Sequence changes in a nanobody designed against an HxlR family transcriptional regulator

The target, an HxlR family transcriptional regulator: MAVGIQAEGHPGGARRDGFHSDCPGRVLFRHVANRWGVLILTALRHGPLRFAALRDGVDGISEKMLSRNLRDLVRDGLVHREVEPTTPPGVTYSLTPLGEQLAARVHGLLTWVGDHTPDVLAARRRHDEARP

The starting nanobody, numbered sequentially along its chain: QVQLQESGGGLVQAGGSLRLSCAASGSTSSILVTGWYRQAPGKEREQVAGIASDGVTGYADSVKGRFTISRDNDTVYLQMNSLKPEDTAVYYCAAPAKNPGGGLLFPEYWGQGTQVTVSS

In silico complex, binder last:
């Protein structure tokens, strides 16, 4: 189970002119670590969904935001977009094999958060109560 | 809350057929997708097929043309034809539910699993 994040700086090009905030790994991270990317990836873990089902399942997402996030995830090779030969044509979204690997890890992270929020809140209370 | 229960597993000769059932109960209108997964000993669990609430289906390449997923009311079926020894696994159904109110997770419900054994 391997996920390739492009490392900055290749041997033949040590200096990166125009090296600003958007290295490939950070761009990918922005797509998958935002609220909408997380929810879209985890919604697709069990099978394909059409746009309307995703919009309805991801509470609070607008059509514009869903479309933008899906485009980014498809371009990243994490989500597959398929046009169904129906009338009218249906478009479905599914996880690619790479997307399945990532979605499982994202789901694991979110599960940890759900399981341990009480522990974190207790630690915060202890910290705050230590103040005179 | 949603409960899922699989049935229909068993022993079958190569080339044979089985039909698995996944009966859902509880708040079933909240289900987004019901998926079938399988796990052979020593291997990672892999998705086999899925069916969305609106009827959209999807299949793993390894089972396309042999397996058919369908739904009748709150029961999802996996018709498995032309079975091969490599289809031997525990089969699980699973379903994420819609996540009302902006929570971090879709609740995911899993069945207990049903054994499918395909002999040569």
């Amino acid at each position: 189970m391997a996920v390739g994040i492009q490392a900055e700086g290749h041997p033949g090009g040590a200096r990166r002119d125009g090296f600003h905030s958007d290295c490939p790994g950070r761009v990918l991270f922005r797509h998958v670590a935002n609220r909408w990317g997380v929810l879209i990836l985890t919604a697709l873990r069990h099978g394909p969904l059409r746009f309307a089902a995703l919009r309805d399942g991801v509470d609070g997402i607008s059509e514009k935001m869903l479309s933008r996030n899906l485009r980014d995830l498809v371009r990243d090779g994490l989500v597959h977009r398929e046009v169904e030969p129906t009338t009218p044509p249906g478009v479905t979204y599914s996880l690619t094999p790479l997307g399945e690997q990532l979605a499982a890890r994202v789901h694991g992270l979110l599960t940890w958060v759900g399981d341990h929020t009480p522990d974190v809140l207790a630690a915060r209370r202890r910290h705050d109560e230590a103040r005179p | 809350q949603v409960q899922l229960q699989e049935s229909g597993g068993g022993l079958v000769q190569a080339g044979g057929s089985l039909r698995l059932s996944c009966a859902a109960s509880g708040s079933t209108s909240s289900i987004l997708v019901t998926g079938w997964y399988r796990q052979a000993p020593g291997k990672e669990r892999e998705q086999v097929a899925g069916i969305a609430s609106d009827g959209v289906t999807g299949y793993a390449d390894s089972v396309k043309g042999r397996f058919t997923i369908s739904r009748d009311n709150d029961t999802v079926y996996l018709q498995m034809n032309s079975l091969k020894p490599e289809d031997t696994a525990v089969y699980y159904c699973a379903a994420p539910a819609k996540n009302p109110g902006g929570g971090l997770l879709f609740p995911e419900y899993w069945g207990q699993g049903t054994q499918v054994t395909v002999s040569s």

All structures and outcomes described here were computed, not measured by experiment.

The first trial made L105Y in CDR3 of the starting design, where Leu105 lay against the target's Leu110. The variant ranked about the same. Tyrosine kept that contact, suggesting that either side chain could cover this nonpolar spot. The starting design remained the reference, the best design so far.

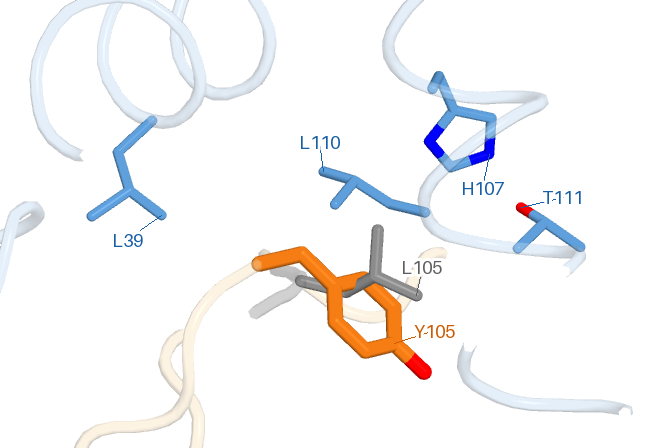
L105Y beside target Leu39, His107, Leu110 and Thr111, with the old side chain gray, the new one orange and target residues blue. Here and below, any dashes link polar atoms that lie close in one sampled model; the text counts only contacts that most of the models share.

The next trial, P96W, replaced a CDR3 proline that touched the target's His46. This design ranked better and became the reference. The binder shifted, and Trp96 reached target Ala43, Leu49 and Gly57 as well as His46, while the binder's Leu104 came against target Leu39 and Thr42. The broad indole ring probably filled space that proline had left open.

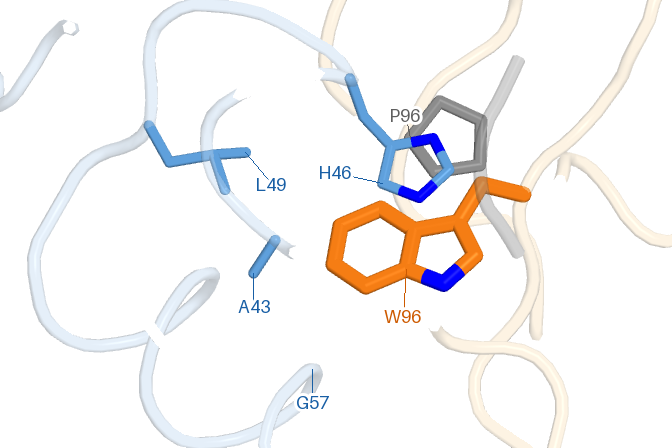
P96W with target Ala43, His46, Leu49 and Gly57.

L104R changed that CDR3 leucine, which rested on target Leu39, Thr42 and Ala43 and hydrogen bonded through its backbone to His46. Binding was predicted to be weaker, and the mutation was dropped. The pose moved and Arg104 found no stable partner. In this setting, a charged side chain apparently gave up nonpolar packing and gained nothing in return.

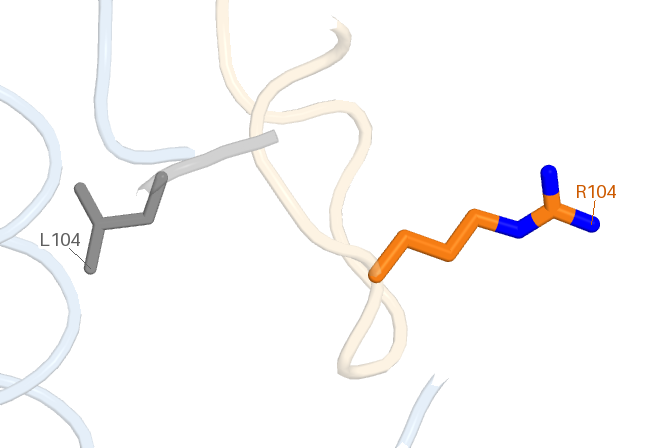
L104R, with the old binder laid onto the new pose and no target residue near enough to draw.

The following trial combined V56R+G58F+W96F. In CDR2, Val56 sat on target Pro48 and Arg50, and Gly58 grazed Pro48; Trp96 still spanned target Ala43, His46, Leu49 and Gly57. The combination ranked far worse and was discarded. In a shifted pose, Arg56 formed a salt bridge with target Glu84 but lay close to the like charge of Arg50. Phe58 met target His46 and Gly47, while Phe96 retained only His46. Repulsion and the smaller ring at 96 may both have contributed.

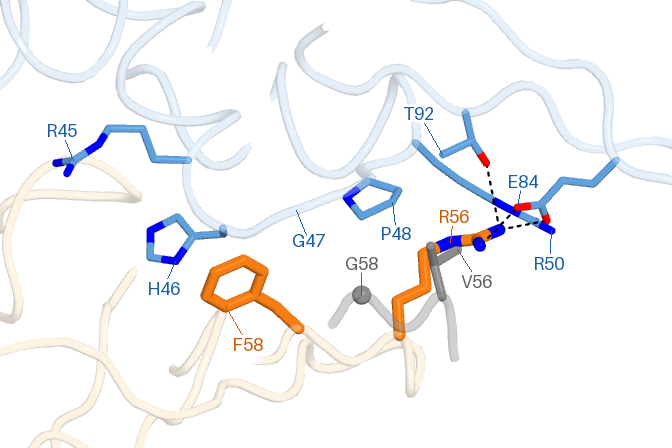
V56R and G58F near target His46, Gly47, Pro48, Arg50 and Glu84.

V33H+G58R+L105Y came next. Val33 in CDR1 touched target His46, Gly58 was just within reach of Pro48, and Leu105 lay on target His107 and Leu110. Predicted to bind more tightly, this design became the reference with all three mutations. As the pose adjusted, His33 hydrogen bonded to the backbone of target Ala43 and fitted against His46, Gly47 and Leu49. Arg58 bonded to the backbone of target Arg45 and leaned on Pro48, whereas Tyr105 only brushed Leu39. Hydrogen bond donors plausibly suited the exposed backbone where this target helix ends, though no mutation could be credited alone.

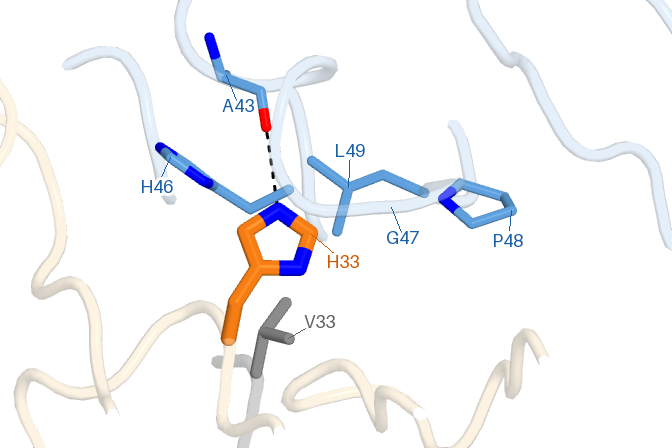
V33H with target Ala43, His46, Gly47, Pro48 and Leu49.

H33L+V56K+P100Y then altered all three CDRs. His33 held the contacts just described, Val56 covered target Pro48 and Arg50, and Pro100 skimmed target Asp59. The result ranked far worse and was not kept. No reliable pose emerged, so the cause was uncertain, but leucine cannot supply histidine's side-chain hydrogen bond, and lysine would again bring positive charge toward the target's Arg50.

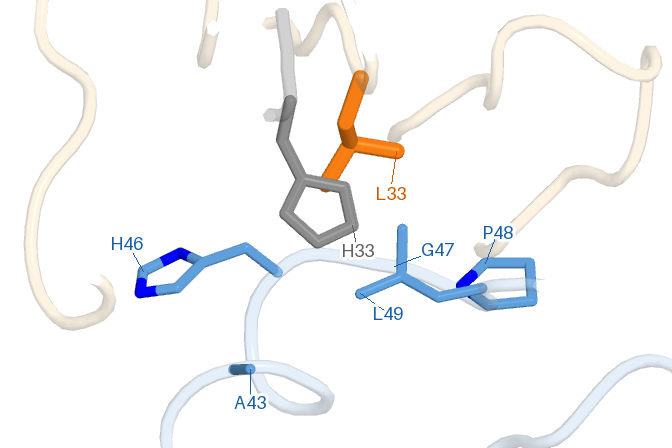
H33L with target Ala43, His46, Gly47, Pro48 and Leu49.

In L32W+N99H+L104F, the residues replaced were Leu32 of CDR1, against target Leu49 and Gly57; Asn99 of CDR3, paired backbone to backbone with Gly57; and Leu104, now on target Arg35, Leu39 and Leu110. Predicted binding was much weaker, and the reference stood. The binder could not be placed with confidence. Three new rings may have crowded the interface, but there were no dependable contacts to confirm this.

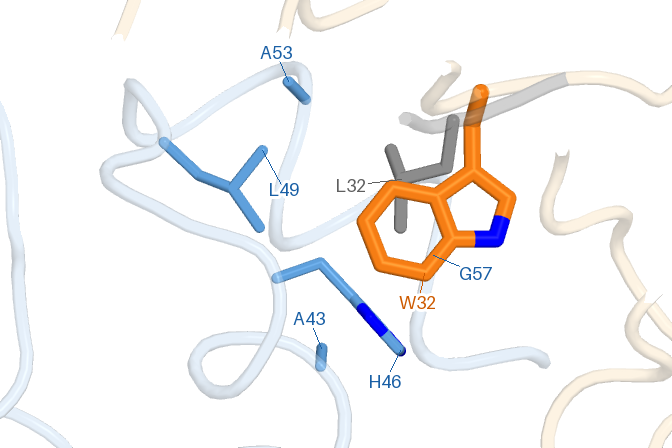
L32W near target Ala43, His46, Leu49, Ala53 and Gly57.

P100R tested a single change at the CDR3 proline that lightly touched target Asp59. The ranking was essentially unchanged, and the mutation was not adopted. Arg100 hydrogen bonded to the backbone of target Asp56, and the binder's His33 switched its bond from target Ala43 to Gly47. An added hydrogen bond at a flexible side chain may be worth little, since it replaces bonds to water.

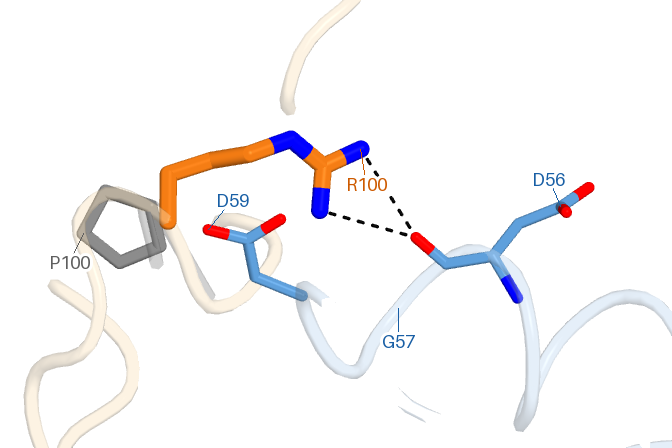
P100R near target Asp56, Gly57 and Asp59.

L32S+N99M+L104Q returned to Leu32 on target Leu49 and Gly57, Asn99 on the Gly57 backbone, and Leu104 on target Arg35, Leu39 and Leu110. It ranked far below the reference and was set aside. The predicted pose was too uncertain to read. Exchanging two leucines for polar residues could have removed useful nonpolar surface, although the methionine might also have been responsible.

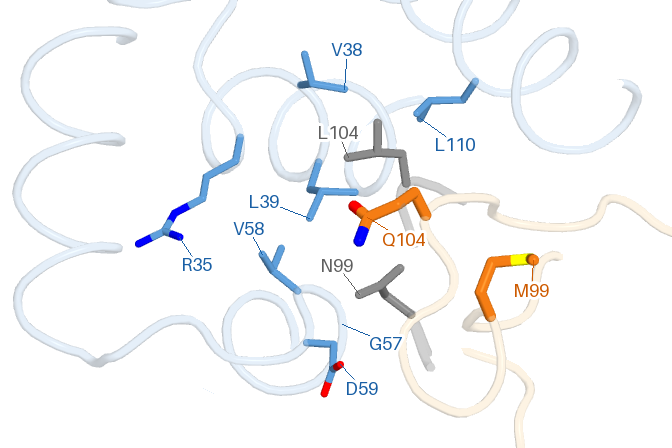
N99M and L104Q near target Arg35, Leu39, Gly57, Asp59 and Leu110.

Another trial made L32K+G101A+F106Y. Leu32 contacted target Leu49 and Gly57; in CDR3, Gly101 grazed target Asp59 and Phe106 nestled against Leu39, Thr42 and Ala43. This variant was predicted to bind far more weakly and went no further. It settled into no trustworthy pose. A charge at 32 or a hydroxyl at 106 might be costly to bury against these largely nonpolar surfaces, and alanine could have restricted the loop.

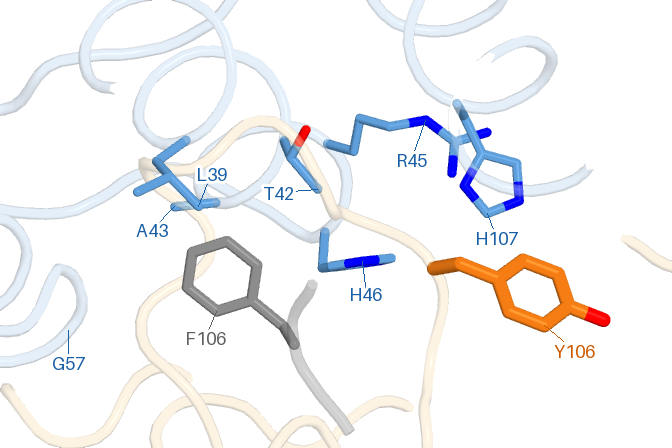
F106Y laid onto the earlier design's pose, near target Leu39, Thr42, Ala43 and His46.

N99D+P100R+L104R changed CDR3 alone, where Asn99 bonded to the backbone of target Gly57, Pro100 lay at the edge of Asp59, and Leu104 covered target Arg35, Leu39 and Leu110. The design ranked better, and all three mutations passed into the reference. Asp99 paired its backbone with both target Gly57 and Asp59. Arg100 formed a salt bridge and a hydrogen bond with target Asp56, and Arg104 reached target Gly114 and Asp115, forming a salt bridge with the latter. The binder's Tyr105 now lay on target Leu39 and Leu110.

Neither arginine had helped when tried alone, so context probably mattered. Here each had an acidic partner, and Tyr105 covered some of the surface that Leu104 had vacated.

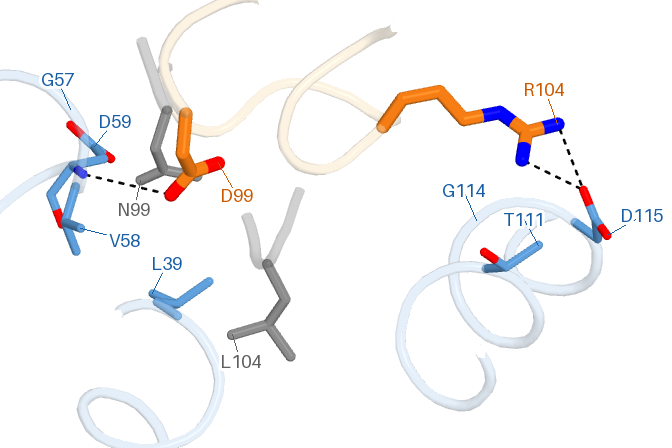
N99D and L104R with target Leu39, Gly57, Asp59, Gly114 and Asp115.

F106L replaced the phenylalanine seated on target Leu39, Thr42 and Ala43. The ranking became far worse, so Phe106 stayed. Leucine reached only Ala43, and the binder's Asp99 lost its backbone bond to target Asp59. Being hydrophobic was evidently not enough; the ring's size and shape seemed necessary to span this face of the helix.

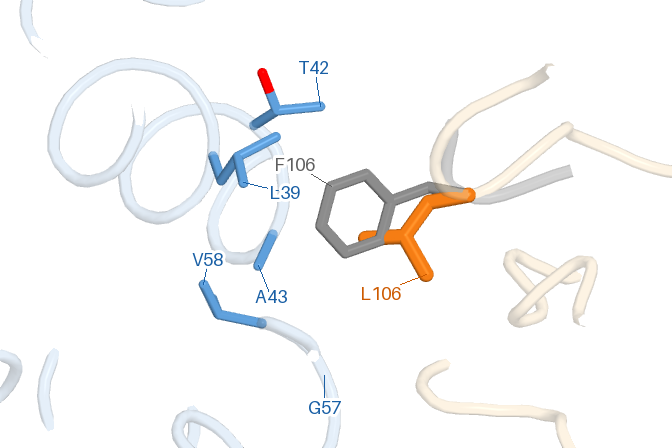
F106L with target Leu39, Thr42, Ala43, Gly57 and Val58.

K98S+D99L+G103S also fell within CDR3. Lys98 lay along target Asp56 and Gly57, with a salt bridge to Asp56; Asp99 paired with the backbone of target Gly57 and Asp59; and Gly103 just met target Gly114. Much weaker binding was predicted, and none of these mutations was retained. Ser98 touched only Gly57, Leu99 lay on target Leu39 instead of making the backbone bonds, and Ser103 changed little. The lost polar contacts were the likely cost.

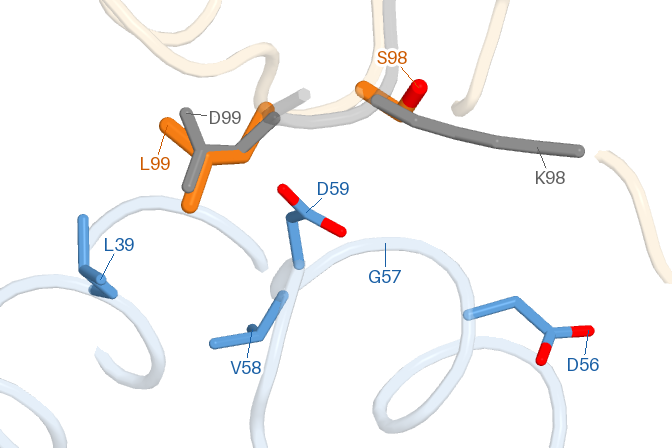
D99L and K98S near target Leu39, Asp56, Gly57 and Asp59.

The R58G+W96L+R100P trial changed three residues. Arg58 by now bonded to the backbone of target His46, lay over Gly47 and Pro48, and formed a salt bridge with target Glu100. Trp96 packed against and hydrogen bonded to His46, and Arg100 engaged target Asp56. The variant ranked much worse, leaving the reference unchanged. Gly58 hardly reached Pro48, Leu96 touched His46 without a hydrogen bond, and Pro100 had no lasting contact. The binder's Tyr37 and Glu108 gained polar contacts at target His46 and Arg45, apparently too little to compensate.

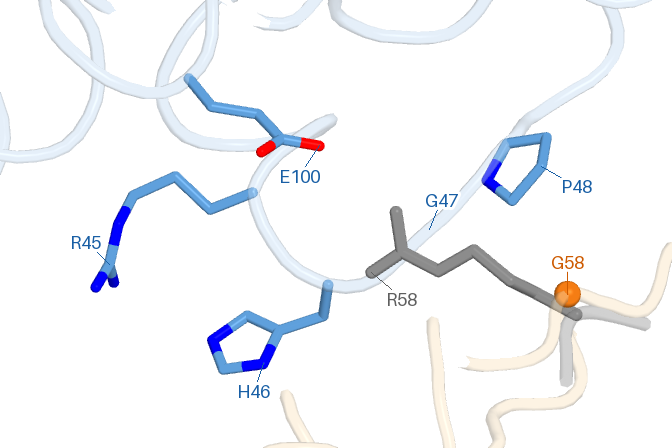
R58G with target Arg45, His46, Gly47, Pro48 and Glu100.

K98Y changed only the lysine that lay along target Gly57 and formed a salt bridge with Asp56. It was predicted to bind much more weakly and was rejected. Tyr98 kept only the Gly57 contact. The binder's Asp99 also lost its backbone pairing, and His33 its bond to target Ala43. Together with the serine variant, this suggested that lysine's charge helped hold CDR3 against the target.

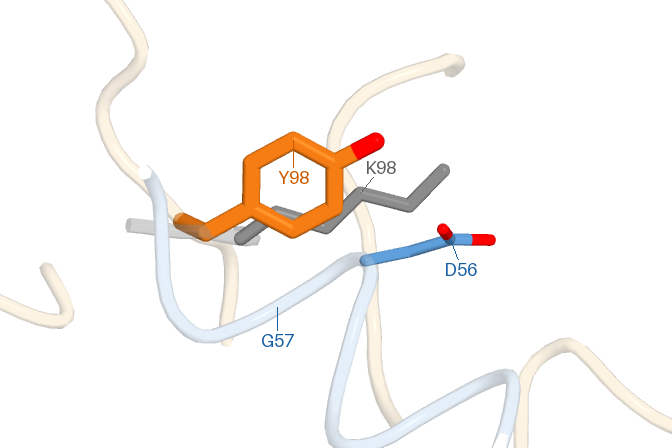
K98Y beside target Asp56 and Gly57.

D99N+R100P+Y105L restored three starting residues, replacing Asp99 on the backbone of target Gly57 and Asp59, Arg100 on target Asp56, and Tyr105 on target Leu39 and Leu110. This ranked far worse and was not carried forward. Asn99 only grazed Asp59, Pro100 made no consistent contact, and Leu105 reached Leu110 alone. Changes at 100 and 105 had each been neutral in earlier designs, so these residues probably worked together with the rest of the loop.

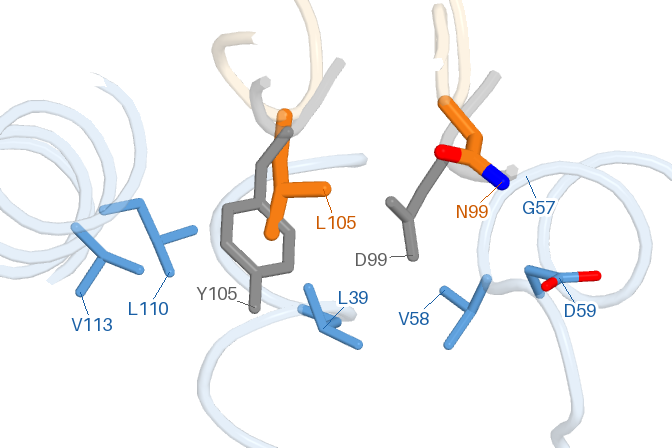
Y105L and D99N near target Leu39, Gly57, Asp59 and Leu110.

The best design overall was therefore the one produced by N99D+P100R+L104R, carrying V33H+G58R+P96W+N99D+P100R+L104R+L105Y relative to the start. It ranked far better than the starting design and had a confidently predicted interface.

Its sequence: QVQLQESGGGLVQAGGSLRLSCAASGSTSSILHTGWYRQAPGKEREQVAGIASDGVTRYADSVKGRFTISRDNDTVYLQMNSLKPEDTAVYYCAAWAKDRGGGRYFPEYWGQGTQVTVSS

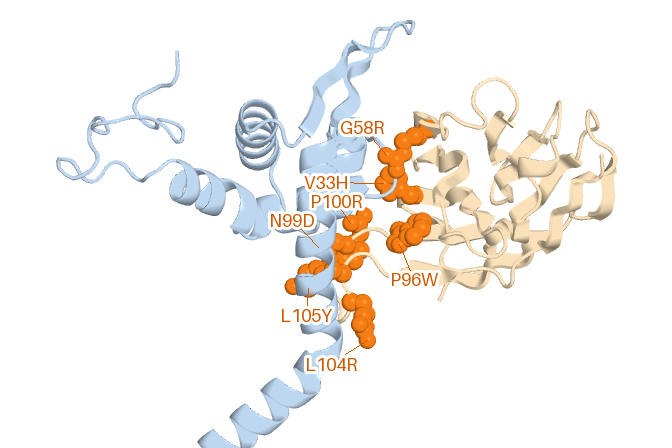
The whole final complex, with the target pale blue, the binder pale orange and side chains that differ from the start as orange spheres.

For this target, the predictions favor a binder that combines well-fitted packing with specific polar partners. They favor phenylalanine at binder position 106 against target Leu39, Thr42 and Ala43, tryptophan at 96 beside target His46, and lysine at 98 paired with target Asp56. Single mutations supported each of these choices.

Other preferences came from combined mutations and are less certain. Around the target's His46 loop, the predictions favor hydrogen bond donors, His33 and Arg58, with the latter also reaching target Glu100. They favor keeping the binder's Leu32 on target Leu49 and Val56 on target Pro48. In CDR3 they favor Asp99 with its backbone paired to target Gly57 and Asp59, Arg100 and Arg104 facing target Asp56 and Asp115, and Tyr105 over target Leu39 and Leu110.

The predictions argue against shrinking the rings at binder positions 96 and 106, removing the charge at 98, or putting a positive residue at 56 next to the target's Arg50. They also disfavor trading a packed leucine for a charged residue that has no partner in the resulting pose.